# Mutations in a minibinder against a DUF6291 domain-containing protein

The target was a DUF6291 domain-containing protein from Eubacteriales.

Target sequence: MAKKKRATWWKMLYFQRATIESISNEDAGSGLKAAFRYFDGEEITPDDLTPQAFTAFCVMKPYIDESMRNYEDAVKNGRNGAAKRWE

Starting binder sequence: SPFYEHIERRAAEGDPVAQILLIYLDAVRENKSQGVKPTLFIDADGDIVVEVKRPGKPVEIHRQPVPNQ

Computed backbone of the complex, before any changes:
Amino acid sequence: MAKKKRATWWKMLYFQRATIESISNEDAGSGLKAAFRYFDGEEITPDDLTPQAFTAFCVMKPYIDESMRNYEDAVKNGRNGAAKRWE
Amino acid sequence: SPFYEHIERRAAEGDPVAQILLIYLDAVRENKSQGVKPTLFIDADGDIVVEVKRPGKPVEIHRQPVPNQ
């Protein structure tokens, strides 16, 4: 299997606390597991989750997408490799 | 995006959970360049609440009861 680098993390922002703390532990856990499945490339649909778990996923999804895009942009630009712009 | 197409279709079909979550997702997109700051939570009654604060404007509050399963 060819090794293709991909993002290995995504950011969570403190304002998302309001969403996560407003639902049951079970729904928060289901939402987080859906976020991981999405990060792995699965499609997530509303039919897979309770409305509360889906709400938790929706608060995370834009920042998962942003983190994946930022990684791809950094790879394309070579920022992590050899650019001397830091100096 | 398949996700966005799916949720937009559900909202167009009248699904109120999809409708209110689209308000949130659209507001997040605006946030980057406009200073819009949306919040999303479920209140004590079990309703989905989206609050959108735009600079210089009153808070928009959108509230949607969640249908029972």
């Amino acid at each position: 299997m060819a090794k293709k680098k991909r993002a290995t993390w995504w950011k969570m922002l403190y304002f998302q606390r309001a969403t996560i703390e407003s639902i049951s532990n079970e729904d928060a856990g289901s939402g987080l597991k859906a976020a991981f499945r999405y990060f792995d490339g699965e499609e997530i649909t509303p039919d897979d989750l309770t409305p509360q778990a889906f709400t938790a996923f929706c608060v995370m999804k834009p920042y998962i997408d942003e983190s994946m895009r930022n990684y791809e942009d950094a790879v394309k630009n070579g920022r992590n490799g050899a650019a001397k712009r830091w100096e | 995006s398949p996700f966005y197409e799916h949720i937009e279709r559900r909202a167009a079909e009248g699904d109120p959970v999809a409708q209110i979550l689209l308000i949130y997702l659209d507001a997040v997109r605006e946030n980057k360049s406009q200073g819009v700051k949306p919040t999303l939570f479920i209140d004590a009654d079990g309703d989905i609440v989206v609050e959108v604060k735009r600079p210089g404007k009153p808070v928009e509050i959108h509230r949607q009861p969640v249908p029972n399963q």

All structures and effects on binding described here were computed, and none was measured.

## Y24I

Y24I, in the binder's second helix, was predicted to weaken binding relative to the starting design, which served as the baseline. The tyrosine had rested against target V59, whereas the mutant could not be placed reliably on the target. Isoleucine is hydrophobic, but its short, branched side chain may have been a poor substitute for the ring.

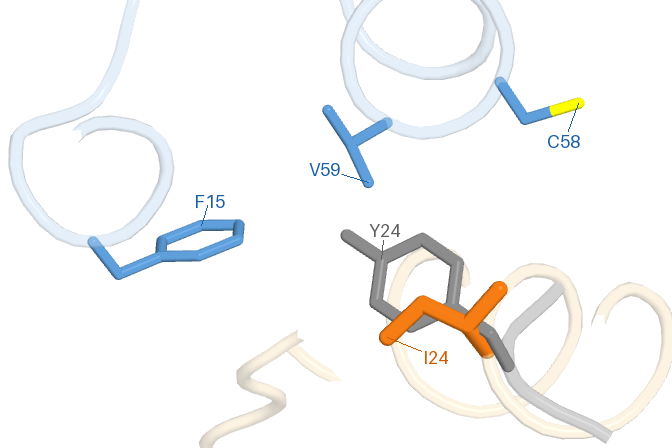
Y24I beside target F15, C58 and V59, with the old side chain in gray, the new one in orange and target residues in blue. These views use one predicted model apiece and draw its polar contacts as dashes; a bond that most other predictions lack is treated as absent in the text.

## I42Q

The mutation I42Q, on the binder's first strand, was computed to be strongly unfavorable. Isoleucine had packed against target I23 and Q52 while its backbone hydrogen-bonded to target S22. No dependable complex emerged with glutamine. Since glutamine offers the same backbone groups, the likelier problem was a polar amide where nonpolar packing had been.

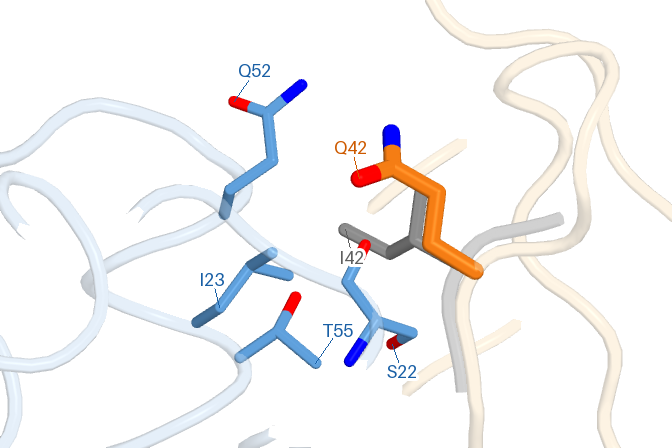
I42Q with target S22, I23, Q52 and T55.

## F3S

Weaker binding was predicted for F3S, in the binder's first helix. The phenyl ring had lain against target F54, F57 and K61, but serine made only a hydrogen bond from its backbone to K61. That bond apparently could not repay the loss of packing against the target's aromatic side chains. Elsewhere, binder K32 traded its proximity to target R69 for proximity to K11, another positive target residue.

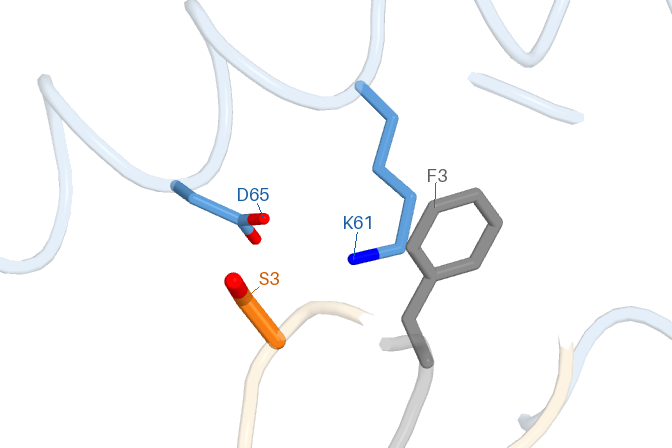
F3S near target K61 and D65, with the old binder laid onto the new pose.

## Y24L

Y24L was computed to be unfavorable. The tyrosine's contact with target V59 gave way to a model too uncertain to interpret. Leucine suits a helix better than isoleucine does, so the shortfall of both suggested that tyrosine's reach, ring or hydroxyl mattered more here than helix preference.

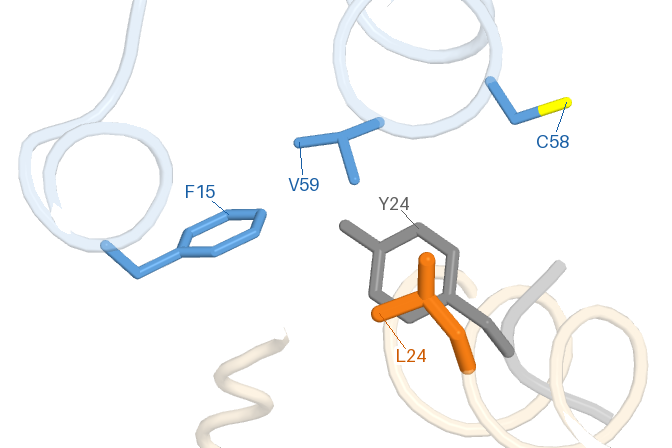
Y24L alongside target F15, C58 and V59.

## Q34P

In a binder loop, Q34P was predicted to leave binding essentially unchanged. Neither glutamine nor proline made a persistent contact with the target. The loop seemed to tolerate proline's restricted backbone without profiting from it, and the mutation was not kept.

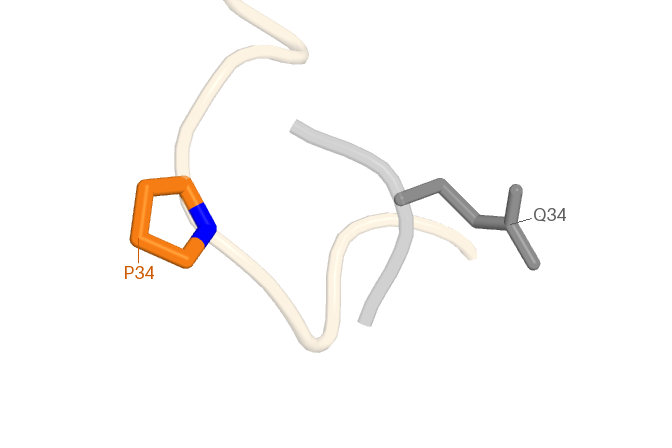
Q34P with the old binder laid onto the new pose and no target residue near enough to draw.

## K32Y

Another loop mutation, K32Y, was predicted to weaken binding. Lysine had formed a salt bridge with target E66, although it also lay near the positive charge of target R69. Tyrosine removed that possible repulsion and hydrogen-bonded to E66. The result suggested that the charge pair was worth more than a neutral hydrogen bond, even with R69 close by.

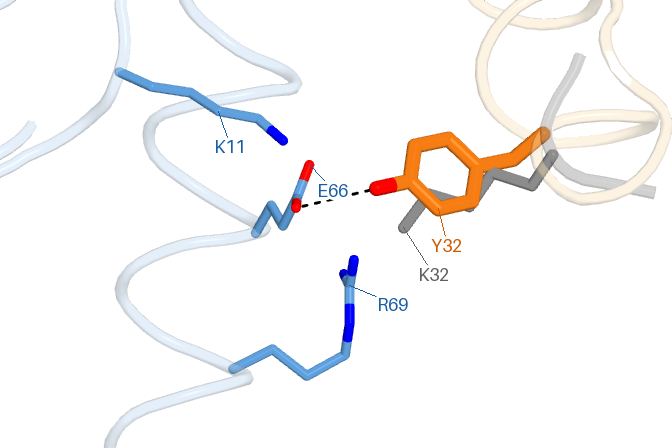
K32Y with target K11, E66 and R69.

## V66Q

V66Q, in the loop near the binder's C terminus, was computed to be highly unfavorable. Valine had touched the ring of target P51, and with glutamine the binder found no well-defined position. A proline ring presents a small nonpolar surface, which probably suited compact valine better than a longer, polar side chain.

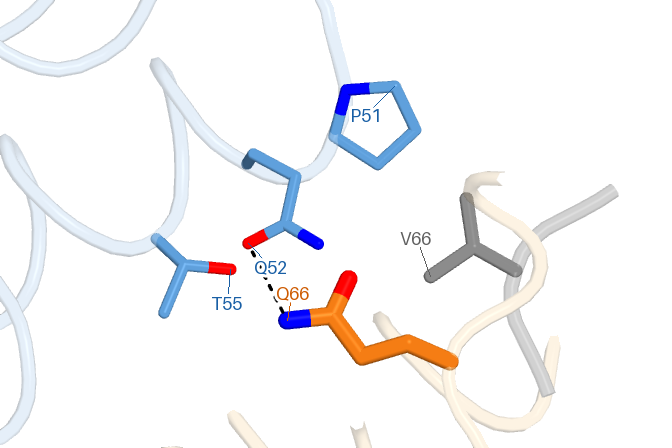
V66Q beside target P51, Q52 and T55.

## L25Y

Binding was predicted to weaken with L25Y, in the binder's second helix. Leucine had packed against target P62. Tyrosine kept that contact, reached target C58 and hydrogen-bonded to its backbone. However, binder H6 lost contact with target T45, and binder L21 with target T55. The larger ring may have won its local contacts by disturbing the fit of both helices.

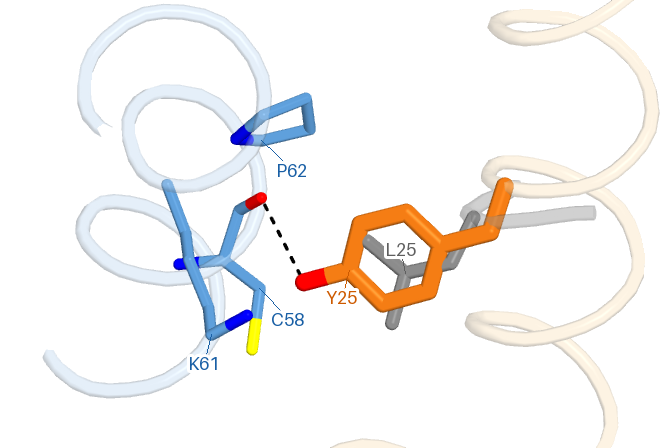
L25Y with target C58, K61 and P62.

## K32R

The conservative mutation K32R was computed to be about neutral. Arginine reproduced both features of the loop lysine, the salt bridge to target E66 and the closeness to target R69. This was consistent with positive charge mattering more than the group that carried it. The baseline retained lysine.

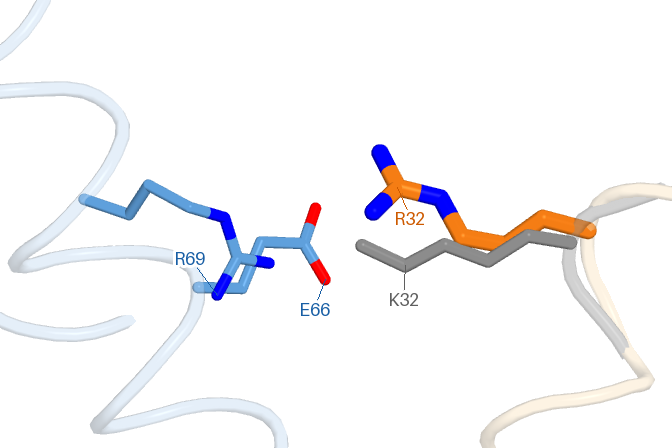
K32R near target E66 and R69.

## L40F

L40F, on the binder's first strand, was predicted to weaken binding greatly. Leucine had fitted among target T19, T55 and V59, with its backbone hydrogen-bonded to T19. The mutant gave no trustworthy arrangement of the two proteins. Plausibly, the rigid ring was too large for this space and kept the strand from approaching the target.

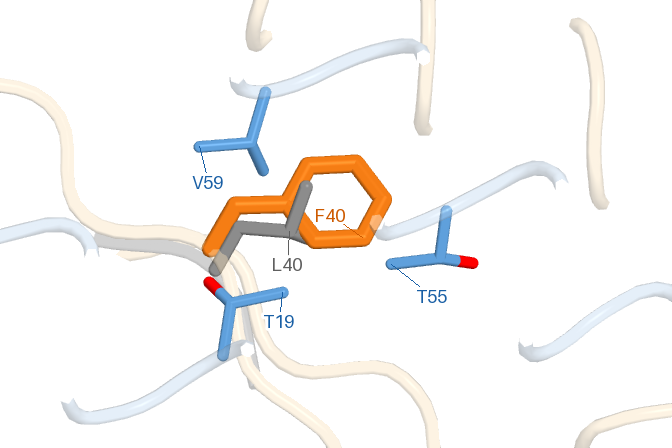
L40F among target T19, T55 and V59.

## K32W

The K32W mutant was computed to be unfavorable. Tryptophan spread across target P62, Y63 and E66, but could not preserve the lysine's salt bridge to E66. Taken with tyrosine and arginine, it suggested that in this baseline the loop gained more from a positive charge than from extra aromatic surface.

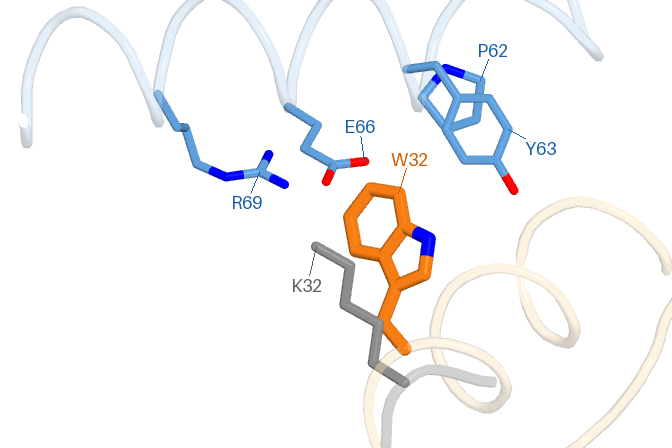
K32W with target P62, Y63, E66 and R69.

## L25V

Much weaker binding was predicted for L25V. Where leucine had reached target P62, valine left the binder's placement unresolved. Valine is shorter and branches next to the backbone, so it may have both fallen short of P62 and destabilized the second helix. With tyrosine also unfavorable, leucine appeared to have a suitable intermediate size.

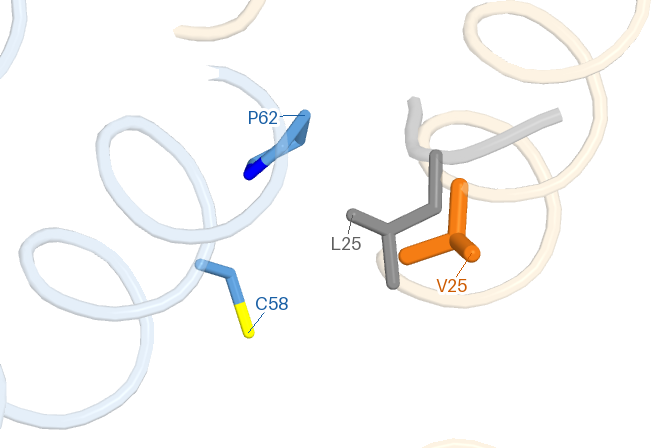
L25V beside target C58 and P62.

## L21N

L21N, in the binder's second helix, was predicted to strengthen binding, and this mutant replaced the starting design as the baseline. Leucine had packed against target F54, T55 and C58. Asparagine maintained those contacts and added a hydrogen bond to T55. Being roughly similar to leucine in shape, it probably occupied the same space while giving the threonine a polar partner.

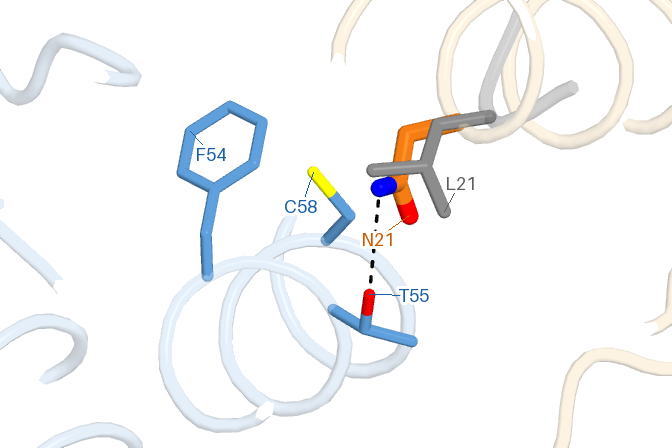
L21N among target F54, T55 and C58.

## L40V

Added to the baseline carrying N21, L40V was computed to be favorable and was kept. In that baseline, leucine had touched target T55 and V59 and made a hydrogen bond from its backbone to target T19. Valine gave up T55, retained the other interactions and gained a hydrogen bond joining its backbone to that of T19.

A smaller side chain well suited to strands may have let the two main chains meet more closely. This reading also fitted the large predicted penalty for phenylalanine at the same position.

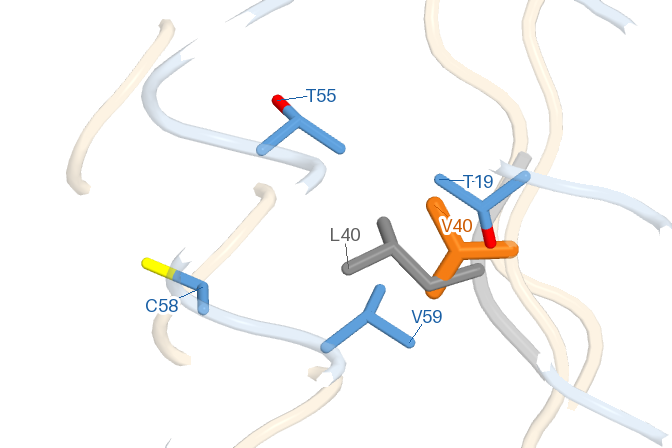
L40V with target T19, T55, C58 and V59.

## P38Y

P38Y, on the binder's first strand, was predicted to strengthen binding further, and it joined N21 and V40 in the baseline. Proline had only grazed target F15, whereas tyrosine packed against it. The longer aromatic side chain seemed to cover a nonpolar surface that the compact proline had left largely unused.

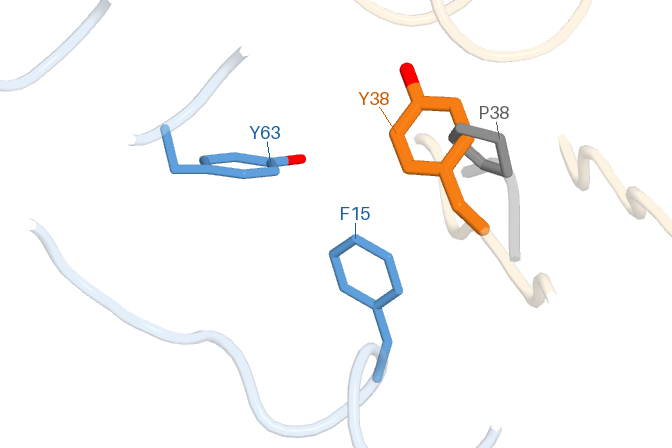
P38Y beside target F15 and Y63.

## H6Q

Little change in binding was predicted for H6Q, in the binder's first helix. Histidine had lain against target T45 and P46, and glutamine retained only T45. The histidine's contact with P46 therefore appeared to contribute little, or to be readily offset. The baseline kept H6.

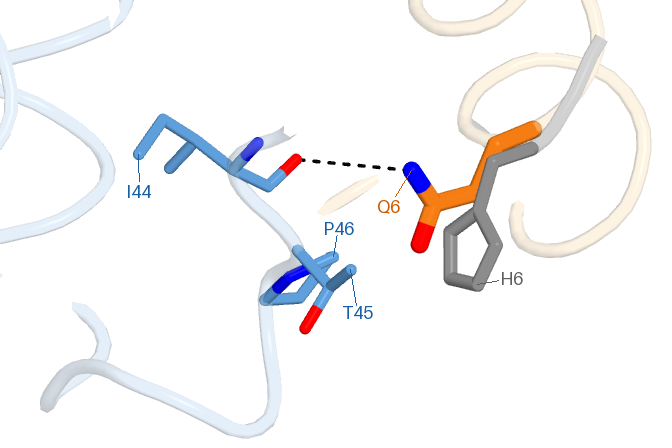
H6Q with target I44, T45 and P46.

## N21Y

N21Y was computed to be strongly unfavorable and was not adopted. Like asparagine, tyrosine contacted target F54, T55 and C58 and hydrogen-bonded to T55, so its own contacts did not explain the result. The losses lay elsewhere: binder H6 parted from target T45, binder V17 from target P51, and binder Y24 from target C58. The bulky ring may have wedged the helices away from the target, which would make the hydrogen bond useful only from a side chain small enough to fit.

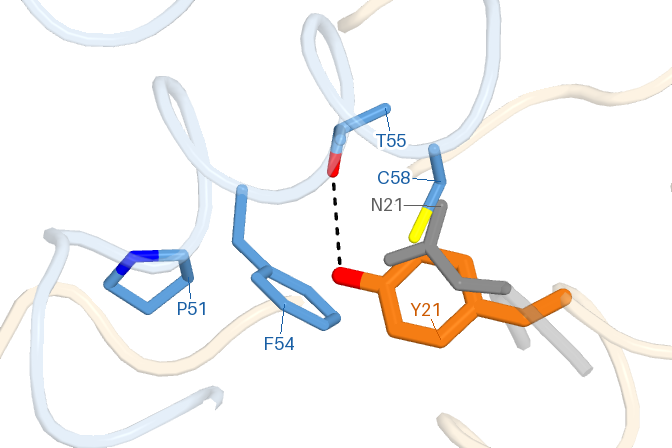
N21Y among target P51, F54, T55 and C58.

## The design with L21N, P38Y and L40V

The best design overall carried L21N, P38Y and L40V. It was predicted to bind far more strongly than the starting design, and its interface was modelled with confidence.

Final binder sequence: SPFYEHIERRAAEGDPVAQINLIYLDAVRENKSQGVKYTVFIDADGDIVVEVKRPGKPVEIHRQPVPNQ

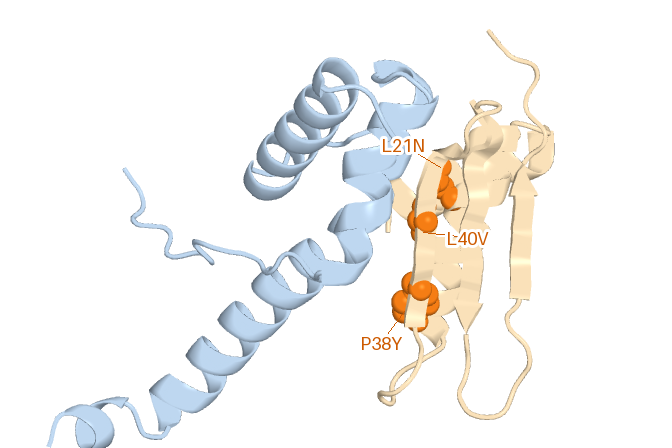
The whole final complex, with the target in pale blue, the binder in pale orange and the side chains changed by L21N, P38Y and L40V as orange spheres.

## What the predictions favored

The predictions favored compact side chains facing the target helix that bears T55, C58 and V59. Binder position 21 did best with asparagine, which combined packing with a hydrogen bond to target T55. Position 40 did best with valine, which touched target V59 while pairing its backbone with that of target T19. The aromatic residue tried at each position carried a large predicted penalty.

Aromatic rings were favored around this center. Binder F3 covered target F54, F57 and K61, and binder Y38 met target F15. In the final model, binder Y24 lay against target F15, C58, V59 and P62 and hydrogen-bonded to the backbone of V59. Aliphatic residues were preferred at binder L25, against target C58 and P62, and at binder I42, against target I23.

In the starting design, the predictions also favored valine at binder position 66, beside target P51, and lysine or arginine at position 32, opposite target E66. Neither contact appeared in the final interface, so their role there was less certain. Binder positions 6 and 34 tolerated the mutations tried.

The changes to avoid, by these predictions, were added bulk at binder positions 21, 25 and 40, shortening L25 to valine, removing the rings at 3 and 24, glutamine at 42 or 66, and an aromatic residue in place of the charge at 32.